A tryptophan, carried on a loop just ahead of a helix, is the most distinctive residue of this site on a DUF2255 family protein from Limosilactobacillus. Around it, nonpolar side chains mingle with charged ones.

The target sequence: MRWAKKEIEQINTTQVIHNKPLNNDNTFFEERPIWVVAFTNRLFVRAELGIETKWYKKCIANGGVIDVLGQSYHVIYVPVTNPQTIKCVTQKYLDKYHWQLPIKLMISRNVENSTLELIKK

The starting design, a 77-residue minibinder: MSFIKDPKERQEAYKEFRKIQKKYYKKLKKLKKEGNREKMKEVIEELEKLLKRKFKNRDSEFDKRLLLRFLRIEFLN

Predicted structure:
């Protein structure tokens, strides 16, 4: 399901989304804020500790729910492997978060490899 | 639930966070030139306490964690 333009605009105004990956039994693994960026009406997140992160693995395996300013969205998380798309997502991270010192961590090659696209169910 | 809904309030919170980030980064860079690792550790611990006190909403948990991780890598590794 595609993201509406208004949903993208709302998400671009917030610092974080709350990410709630599912366990196999459809309970939530956790609820944590994470950074989020948009590119061409598509949404992307990254794991600050890379692809070995437990929540990253749960997201890929079971999907999850994101909370954005009081709205909940059921999503699947699709790994991004296209290098050009990863590069564009990195630029969006820089555009949105460049004033934060830790941006360096989020644009590192290891973290770039953890790029996930969020697709609405 | 755990986020700031008012856009002006959000913007002011981010401005305050950025000011604190700049202040402590500058302090740590000076201490690094002096080679004072113990003092840098103390300053990062002071920052952690300050961030917990000033930014209690759940939206800030990621930004706080990420900043502290970055500073520990940059100055204590």
């Amino acid at each position: 399901m595609r993201w509406a333009k208004k949903e993208i605009e709302q998400i671009n105004t917030t610092q974080v989304i709350h990410n709630k990956p599912l366990n196999n039994d459809n309970t939530f693994f956790e609820e944590r804020p994470i950074w989020v960026v948009a590119f061409t009406n598509r949404l992307f997140v990254r794991a600050e500790l890379g692809i070995e992160t437990k929540w990253y693995k749960k997201c890929i395996a079971n999907g999850g729910v994101i909370d954005v300013l009081g709205q909940s969205y059921h999503v699947i998380y699709v790994p991004v492997t296209n290098p050009q798309t990863i590069k564009c997502v990195t630029q969006k991270y820089l555009d949105k978060y460049h004033w934060q010192l830790p941006i360096k961590l989020m644009i590192s090659r290891n973290v770039e490899n953890s790029t996930l696209e969020l697709i609405k169910k | 639930m755990s986020f700031i809904k008012d856009p002006k309030e959000r913007q002011e919170a981010y401005k305050e966070f950025r000011k604190i980030q700049k202040k402590y980064y500058k302090k740590l860079k000076k201490l690094k030139k002096e080679g004072n690792r113990e003092k840098m550790k103390e300053v990062i611990e002071e920052l952690e306490k300050l961030l917990k006190r000033k930014f209690k909403n759940r939206d800030s948990e990621f930004d706080k964690r990420l900043l502290l991780r970055f500073l520990r890598i940059e100055f204590l590794n």

All structures and outcomes here are computed, so each verdict reflects a prediction and not an experiment. Each mutant is made from the baseline, the best design so far, and compared with it.

The pair p.Arg18Gln + p.Gln21Lys in the binder is expected to lower affinity for the target. In the baseline's first helix, Arg18 rests on target Trp99, while Gln21 hydrogen-bonds to the target backbone at Trp99 and Leu101. The mutant cannot be placed reliably, so its contacts offer no explanation.

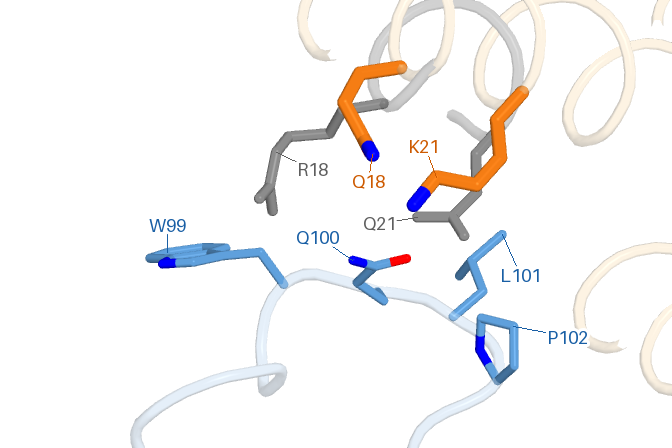
The site of p.Arg18Gln + p.Gln21Lys by target Trp99, Gln100 and Leu101, with old side chains gray, new ones orange and target residues blue. In every panel, a dashed line is a polar contact in that particular model; the discussion ignores those that don't recur across predictions.

Owing to p.Phe62Met + p.Asp63Thr + p.Leu66Met, the modelled complex weakens. In the loop before the third helix, Met62 gains target Val16 but misses Glu48 and Met106, and Thr63 gives up the aspartate's hydrogen bonds to target Gln15, Trp35 and Gln100. Within that helix, Met66 loses target Trp35 and Leu105. Any of these losses could contribute.

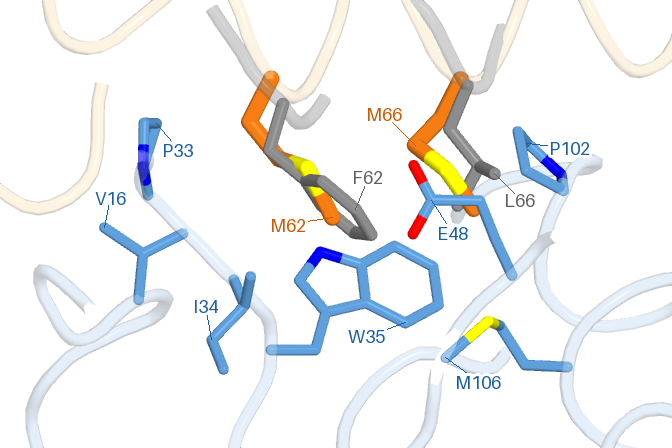
The mutations p.Phe62Met + p.Leu66Met near target Pro33, Trp35, Glu48 and Met106.

With p.Arg10Met + p.Arg18Lys, predicted binding moves upward, and both mutations enter the baseline. Position 10 only brushes the target before and after, and Lys18 touches target Trp99 more lightly than arginine does. Binder Tyr14 meanwhile trades its hydrogen bond to the target's Gln15 backbone for packing on Trp99. That rearrangement may help, but neither mutation can be credited alone.

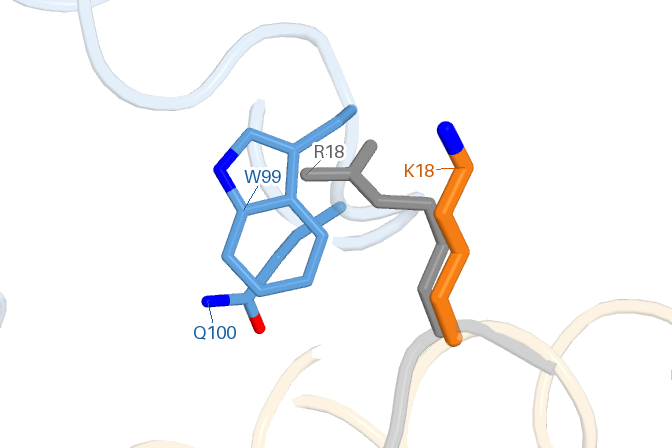
The mutation p.Arg18Lys beside target Trp99 and Gln100.

The verdict on p.Asp63Phe is a severely impaired binder, as computed. The aspartate hydrogen-bonds to target Trp35 and Gln100, whereas the phenyl ring cannot accept such bonds and merely grazes Gln100. Binder Phe70 also slips off target Leu105. Position 63 appears to need a polar group more than nonpolar bulk.

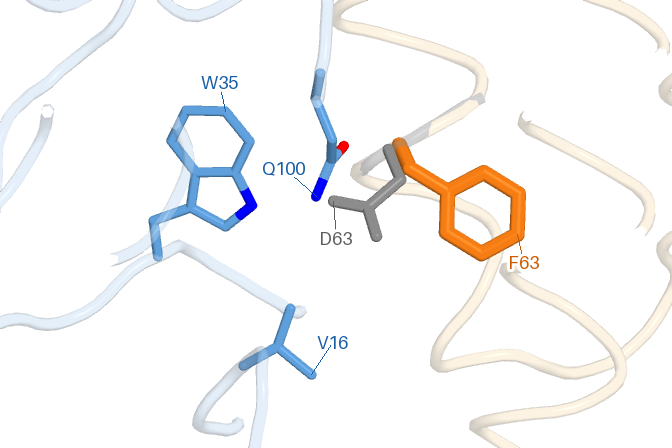
The mutation p.Asp63Phe with target Val16, Trp35 and Gln100.

If p.Phe62Leu + p.Phe70Met is introduced, the baseline is predicted to remain much the better binder. Leu62, like methionine, picks up target Val16 and loses Glu48 and Met106. Met70, in the third helix, keeps target Leu101 and Leu105 but leaves Pro102 and Lys104. Broad rings probably cover these surfaces better, although the cost cannot be divided between them.

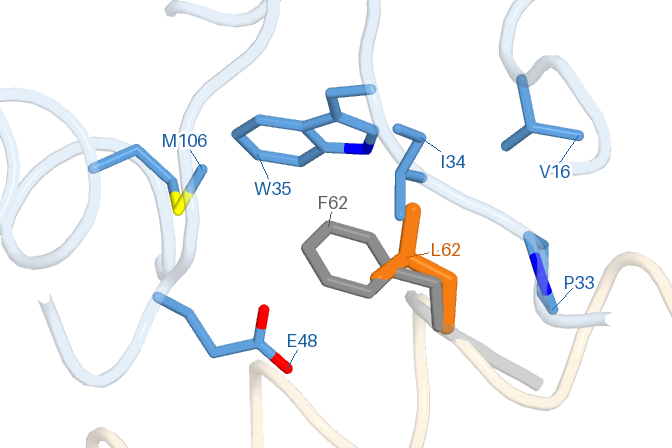
The mutation p.Phe62Leu among target Val16, Pro33, Ile34, Trp35, Glu48 and Met106.

The p.Tyr14Val + p.Leu50Phe + p.Ser60Ala mutant is a stronger predicted binder and becomes the baseline. Val14, in the first helix, keeps the tyrosine's contact with target Trp99 and drops that with Gln15. Position 50, in the second helix, and position 60, in the following loop, have no lasting target contact before or after. The contacts leave this gain unexplained.

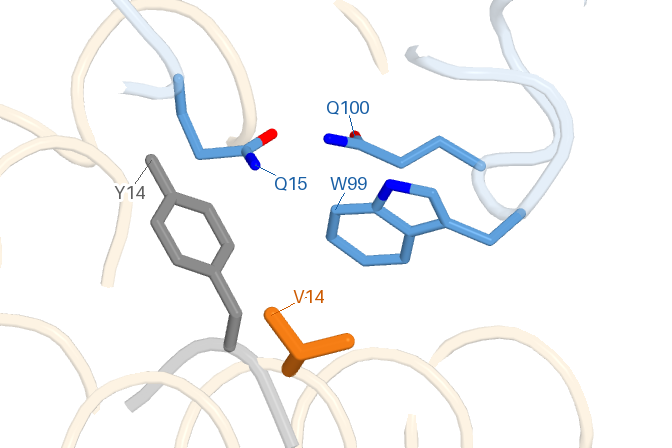
The mutation p.Tyr14Val near target Gln15, Trp99 and Gln100.

Introducing p.Phe62Ile + p.Leu67Tyr is expected to lower affinity. Ile62 retains target Pro33, Ile34 and Trp35 but, like the earlier replacements, loses Glu48 and Met106. Tyr67, in the third helix, adds target Leu101 to its contact with Pro102, while binder Phe17 leaves target Trp99. The extra reach at 67 seems insufficient to offset the losses.

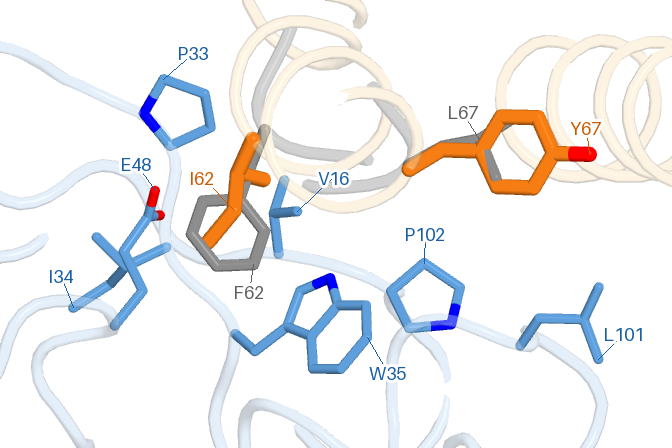
The mutations p.Phe62Ile + p.Leu67Tyr with target Pro33, Trp35, Glu48, Leu101 and Pro102.

With p.Leu66Val + p.Leu67Val, the modelled complex weakens sharply. Leu66 spans target Trp35, Glu48, Pro102, Leu105 and Met106, but the shorter valine reaches only Glu48 and Pro102. Val67 still touches target Pro102. An underfilled hydrophobic patch at 66 is a plausible cause, and valine's low helix propensity may add a cost at both positions.

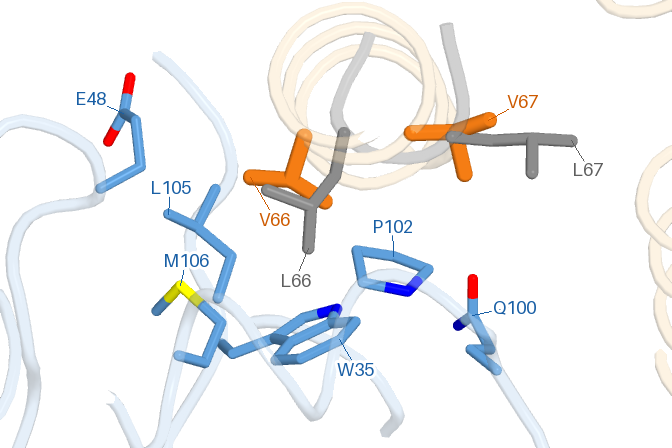
The mutations p.Leu66Val + p.Leu67Val facing target Trp35, Glu48, Pro102, Leu105 and Met106.

For p.Met1Leu, the predicted direction of binding is downward. The binder's N-terminal methionine lies against target Trp99, whereas leucine finds no lasting partner. A flexible, sulfur-containing chain may settle on the indole ring more readily than a branched one.

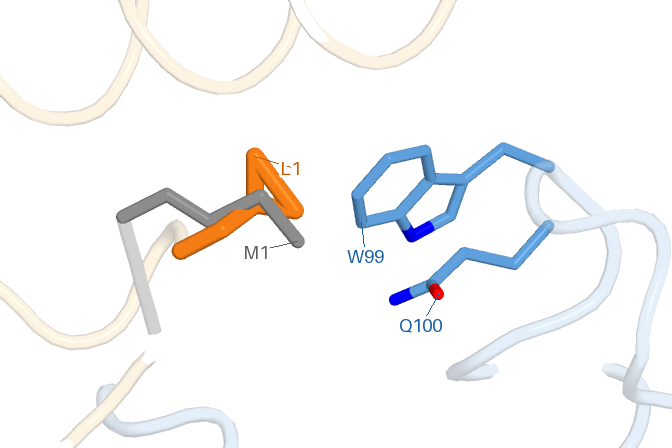
The mutation p.Met1Leu with target Trp99 and Gln100.

The p.Arg69Lys mutant is computed to be a greatly impaired binder. From the third helix, both side chains carry a positive charge and lie against target Leu49 and Leu105, although binder Leu66 loses target Leu105 in the mutant. Arginine's flat guanidinium group may fit better, but the contacts hardly account for so large an effect.

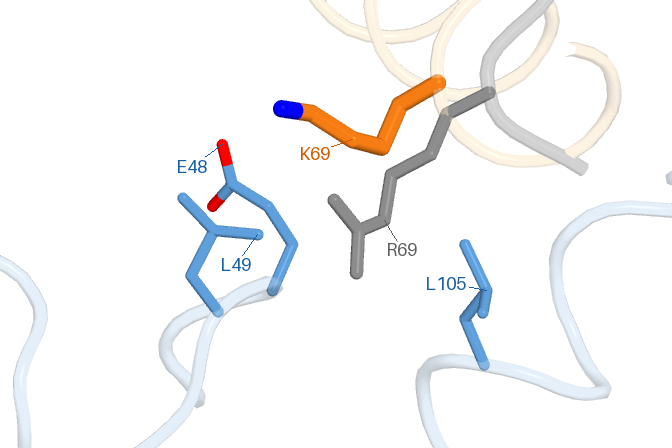
The mutation p.Arg69Lys beside target Glu48, Leu49 and Leu105.

With p.Phe3Leu + p.Arg65Glu in place, the baseline is predicted to be roughly matched, and it stays unchanged. Leu3 gives up only faint contacts near the binder's N-terminus. In the third helix, Arg65 forms a salt bridge with target Glu48 while lying near the like charge of target Arg32, and Glu65 reverses those relationships. Each charge thus meets both attraction and repulsion, which may explain the tie. Binder Leu66 loses target Leu105 here too, so that loss need not be costly.

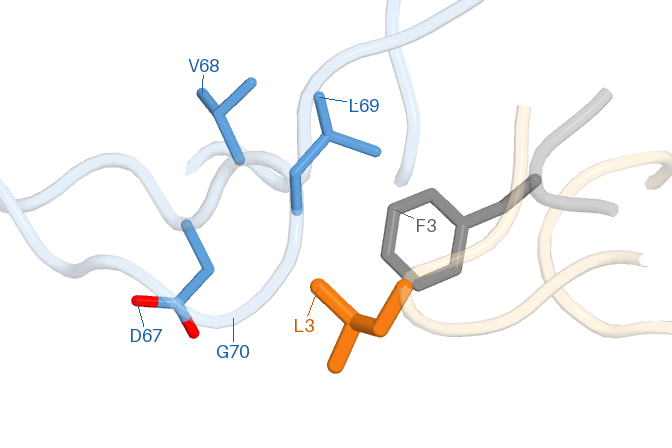
The mutation p.Phe3Leu with target Asp67, Val68, Leu69 and Gly70, the old binder laid onto the new pose.

The p.Asp59Gln + p.Leu66Val + p.Phe70Val mutant is a far weaker predicted binder than the baseline. It removes a loop carboxylate that hydrogen-bonds to target His18 and shrinks side chains that cover the target helix around Pro102. No dependable arrangement emerges, so lost packing is only a suspected cause.

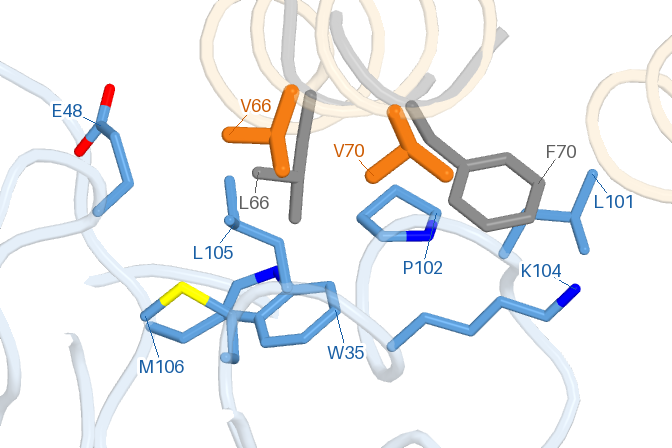
The site of p.Leu66Val + p.Phe70Val by target Trp35, Leu101, Pro102, Leu105 and Met106.

Together, p.Asp63Asn + p.Leu66Phe + p.Leu67Arg are expected to lower affinity steeply. They neutralize the partner of target Trp35 and Gln100, enlarge position 66 and put a charge where leucine meets target Pro102. Crowding or a poorly placed charge could be responsible, but the modelled pose is too uncertain to tell.

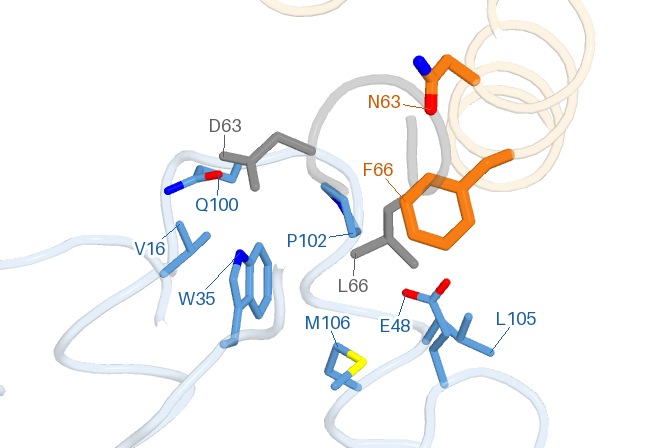
The site of p.Asp63Asn + p.Leu66Phe by target Trp35, Glu48, Gln100 and Pro102.

After p.Gln21Tyr, the modelled complex holds about as well as before, and the baseline keeps glutamine. Tyrosine preserves the hydrogen bond to the target's Leu101 backbone, drops the one to Trp99 and packs against Gln100 and Pro102. The ring's packing may make up for the missing bond.

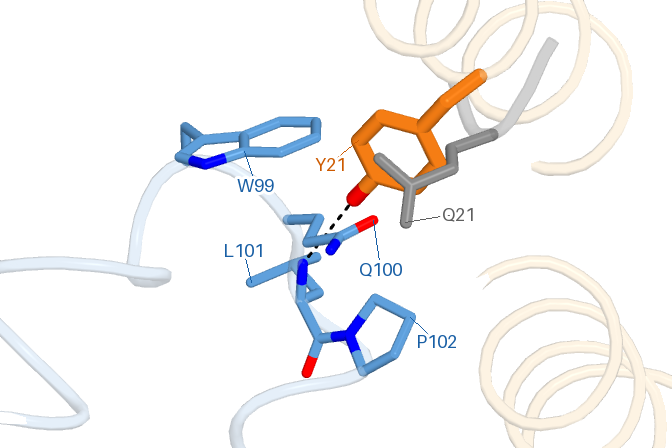
The mutation p.Gln21Tyr along target Trp99, Gln100, Leu101 and Pro102.

Under p.Asp59Leu, predicted binding moves steeply downward. The aspartate touches target Val16 and hydrogen-bonds to His18, whereas leucine lies against target Trp99 instead. Binder Arg65 also loses its salt bridge to target Glu48. A polar side chain at 59 probably helps position the loop and the helix that follows.

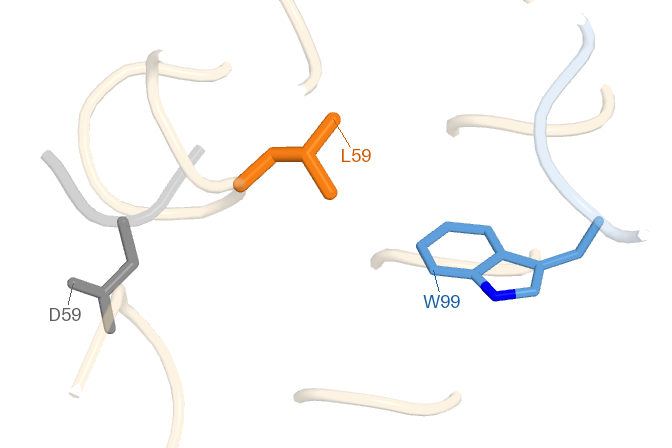
The mutation p.Asp59Leu with target Trp99, the old binder laid onto the new pose.

The computed verdict on p.Ile73Val is an impaired binder. Ile73, in the third helix, just reaches target Leu105, and valine, one carbon smaller, makes no persistent contact. Even this light touch may contribute, though so small a change is thin evidence.

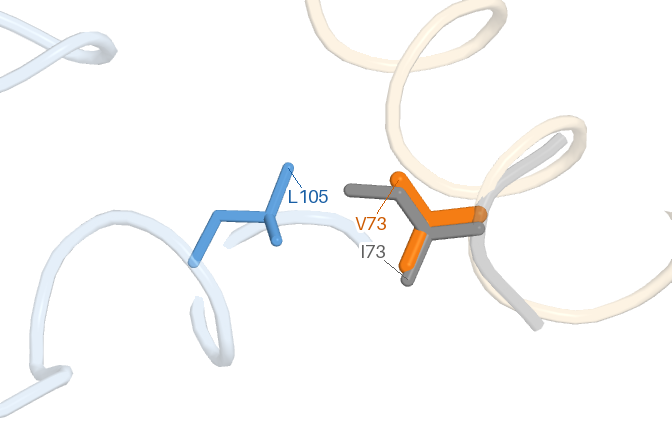
The mutation p.Ile73Val near target Leu105.

If p.Lys64Glu is made, the baseline is predicted to be far outperformed, and this mutant replaces it. Neither side chain, early in the third helix, holds a contact with the target, yet the pose shifts. Binder Met1 gains target His18 and Glu31, and binder Phe3 gains target Val68. Binder Asp59 leaves target Val16 and His18, and binder Phe62 leaves target Pro33. The effect is presumably indirect: a negative charge near a helix's N-terminus can stabilize it, and the reversal also changes the binder's overall electrostatics.

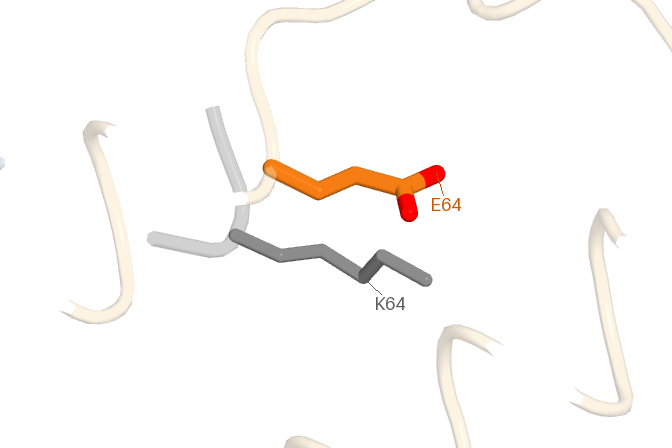
The mutation p.Lys64Glu, with no target residue close enough to be drawn.

The best design overall carries p.Arg10Met + p.Tyr14Val + p.Arg18Lys + p.Leu50Phe + p.Ser60Ala + p.Lys64Glu. It is predicted to bind far better than the starting design, through a confidently modelled interface.

Its sequence: MSFIKDPKEMQEAVKEFKKIQKKYYKKLKKLKKEGNREKMKEVIEELEKFLKRKFKNRDAEFDERLLLRFLRIEFLN

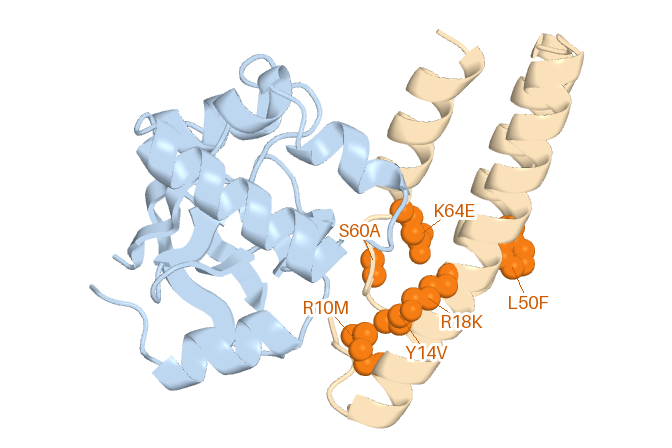
The whole final complex, with the target pale blue, the binder pale orange and side chains that differ from the start as orange spheres.

The predictions favor a binder that covers the target's Trp99 loop and the adjoining helix with well-fitted, largely nonpolar surfaces. Binder Val14, Phe17, Lys18 and Phe62 gather at target Trp99, and position 21, as glutamine or tyrosine, supplies a hydrogen bond to the target's Leu101 backbone. Leucine is preferred at 66, against target Trp35, Glu48, Pro102 and Met106, while binder Leu67 and Phe70 cover target Leu101 and Pro102. The support for keeping 62, 66, 67 and 70 comes only from combined mutations.

Among charged residues, the predictions favor aspartate at 59 and 63, arginine at 69 and, although it lies out of contact, glutamate at 64. In the final pose, binder Asp63 forms a salt bridge with target Arg32, and binder Arg69 with target Glu48. Position 65 appears to tolerate either charge, and methionine at 1 and isoleucine at 73 are worth keeping. These preferences come mostly from before the pose shift and may not all carry over. The changes they argue against are nonpolar replacements for the loop aspartates, smaller side chains along the third helix's contact face, and lysine as a stand-in for Arg69.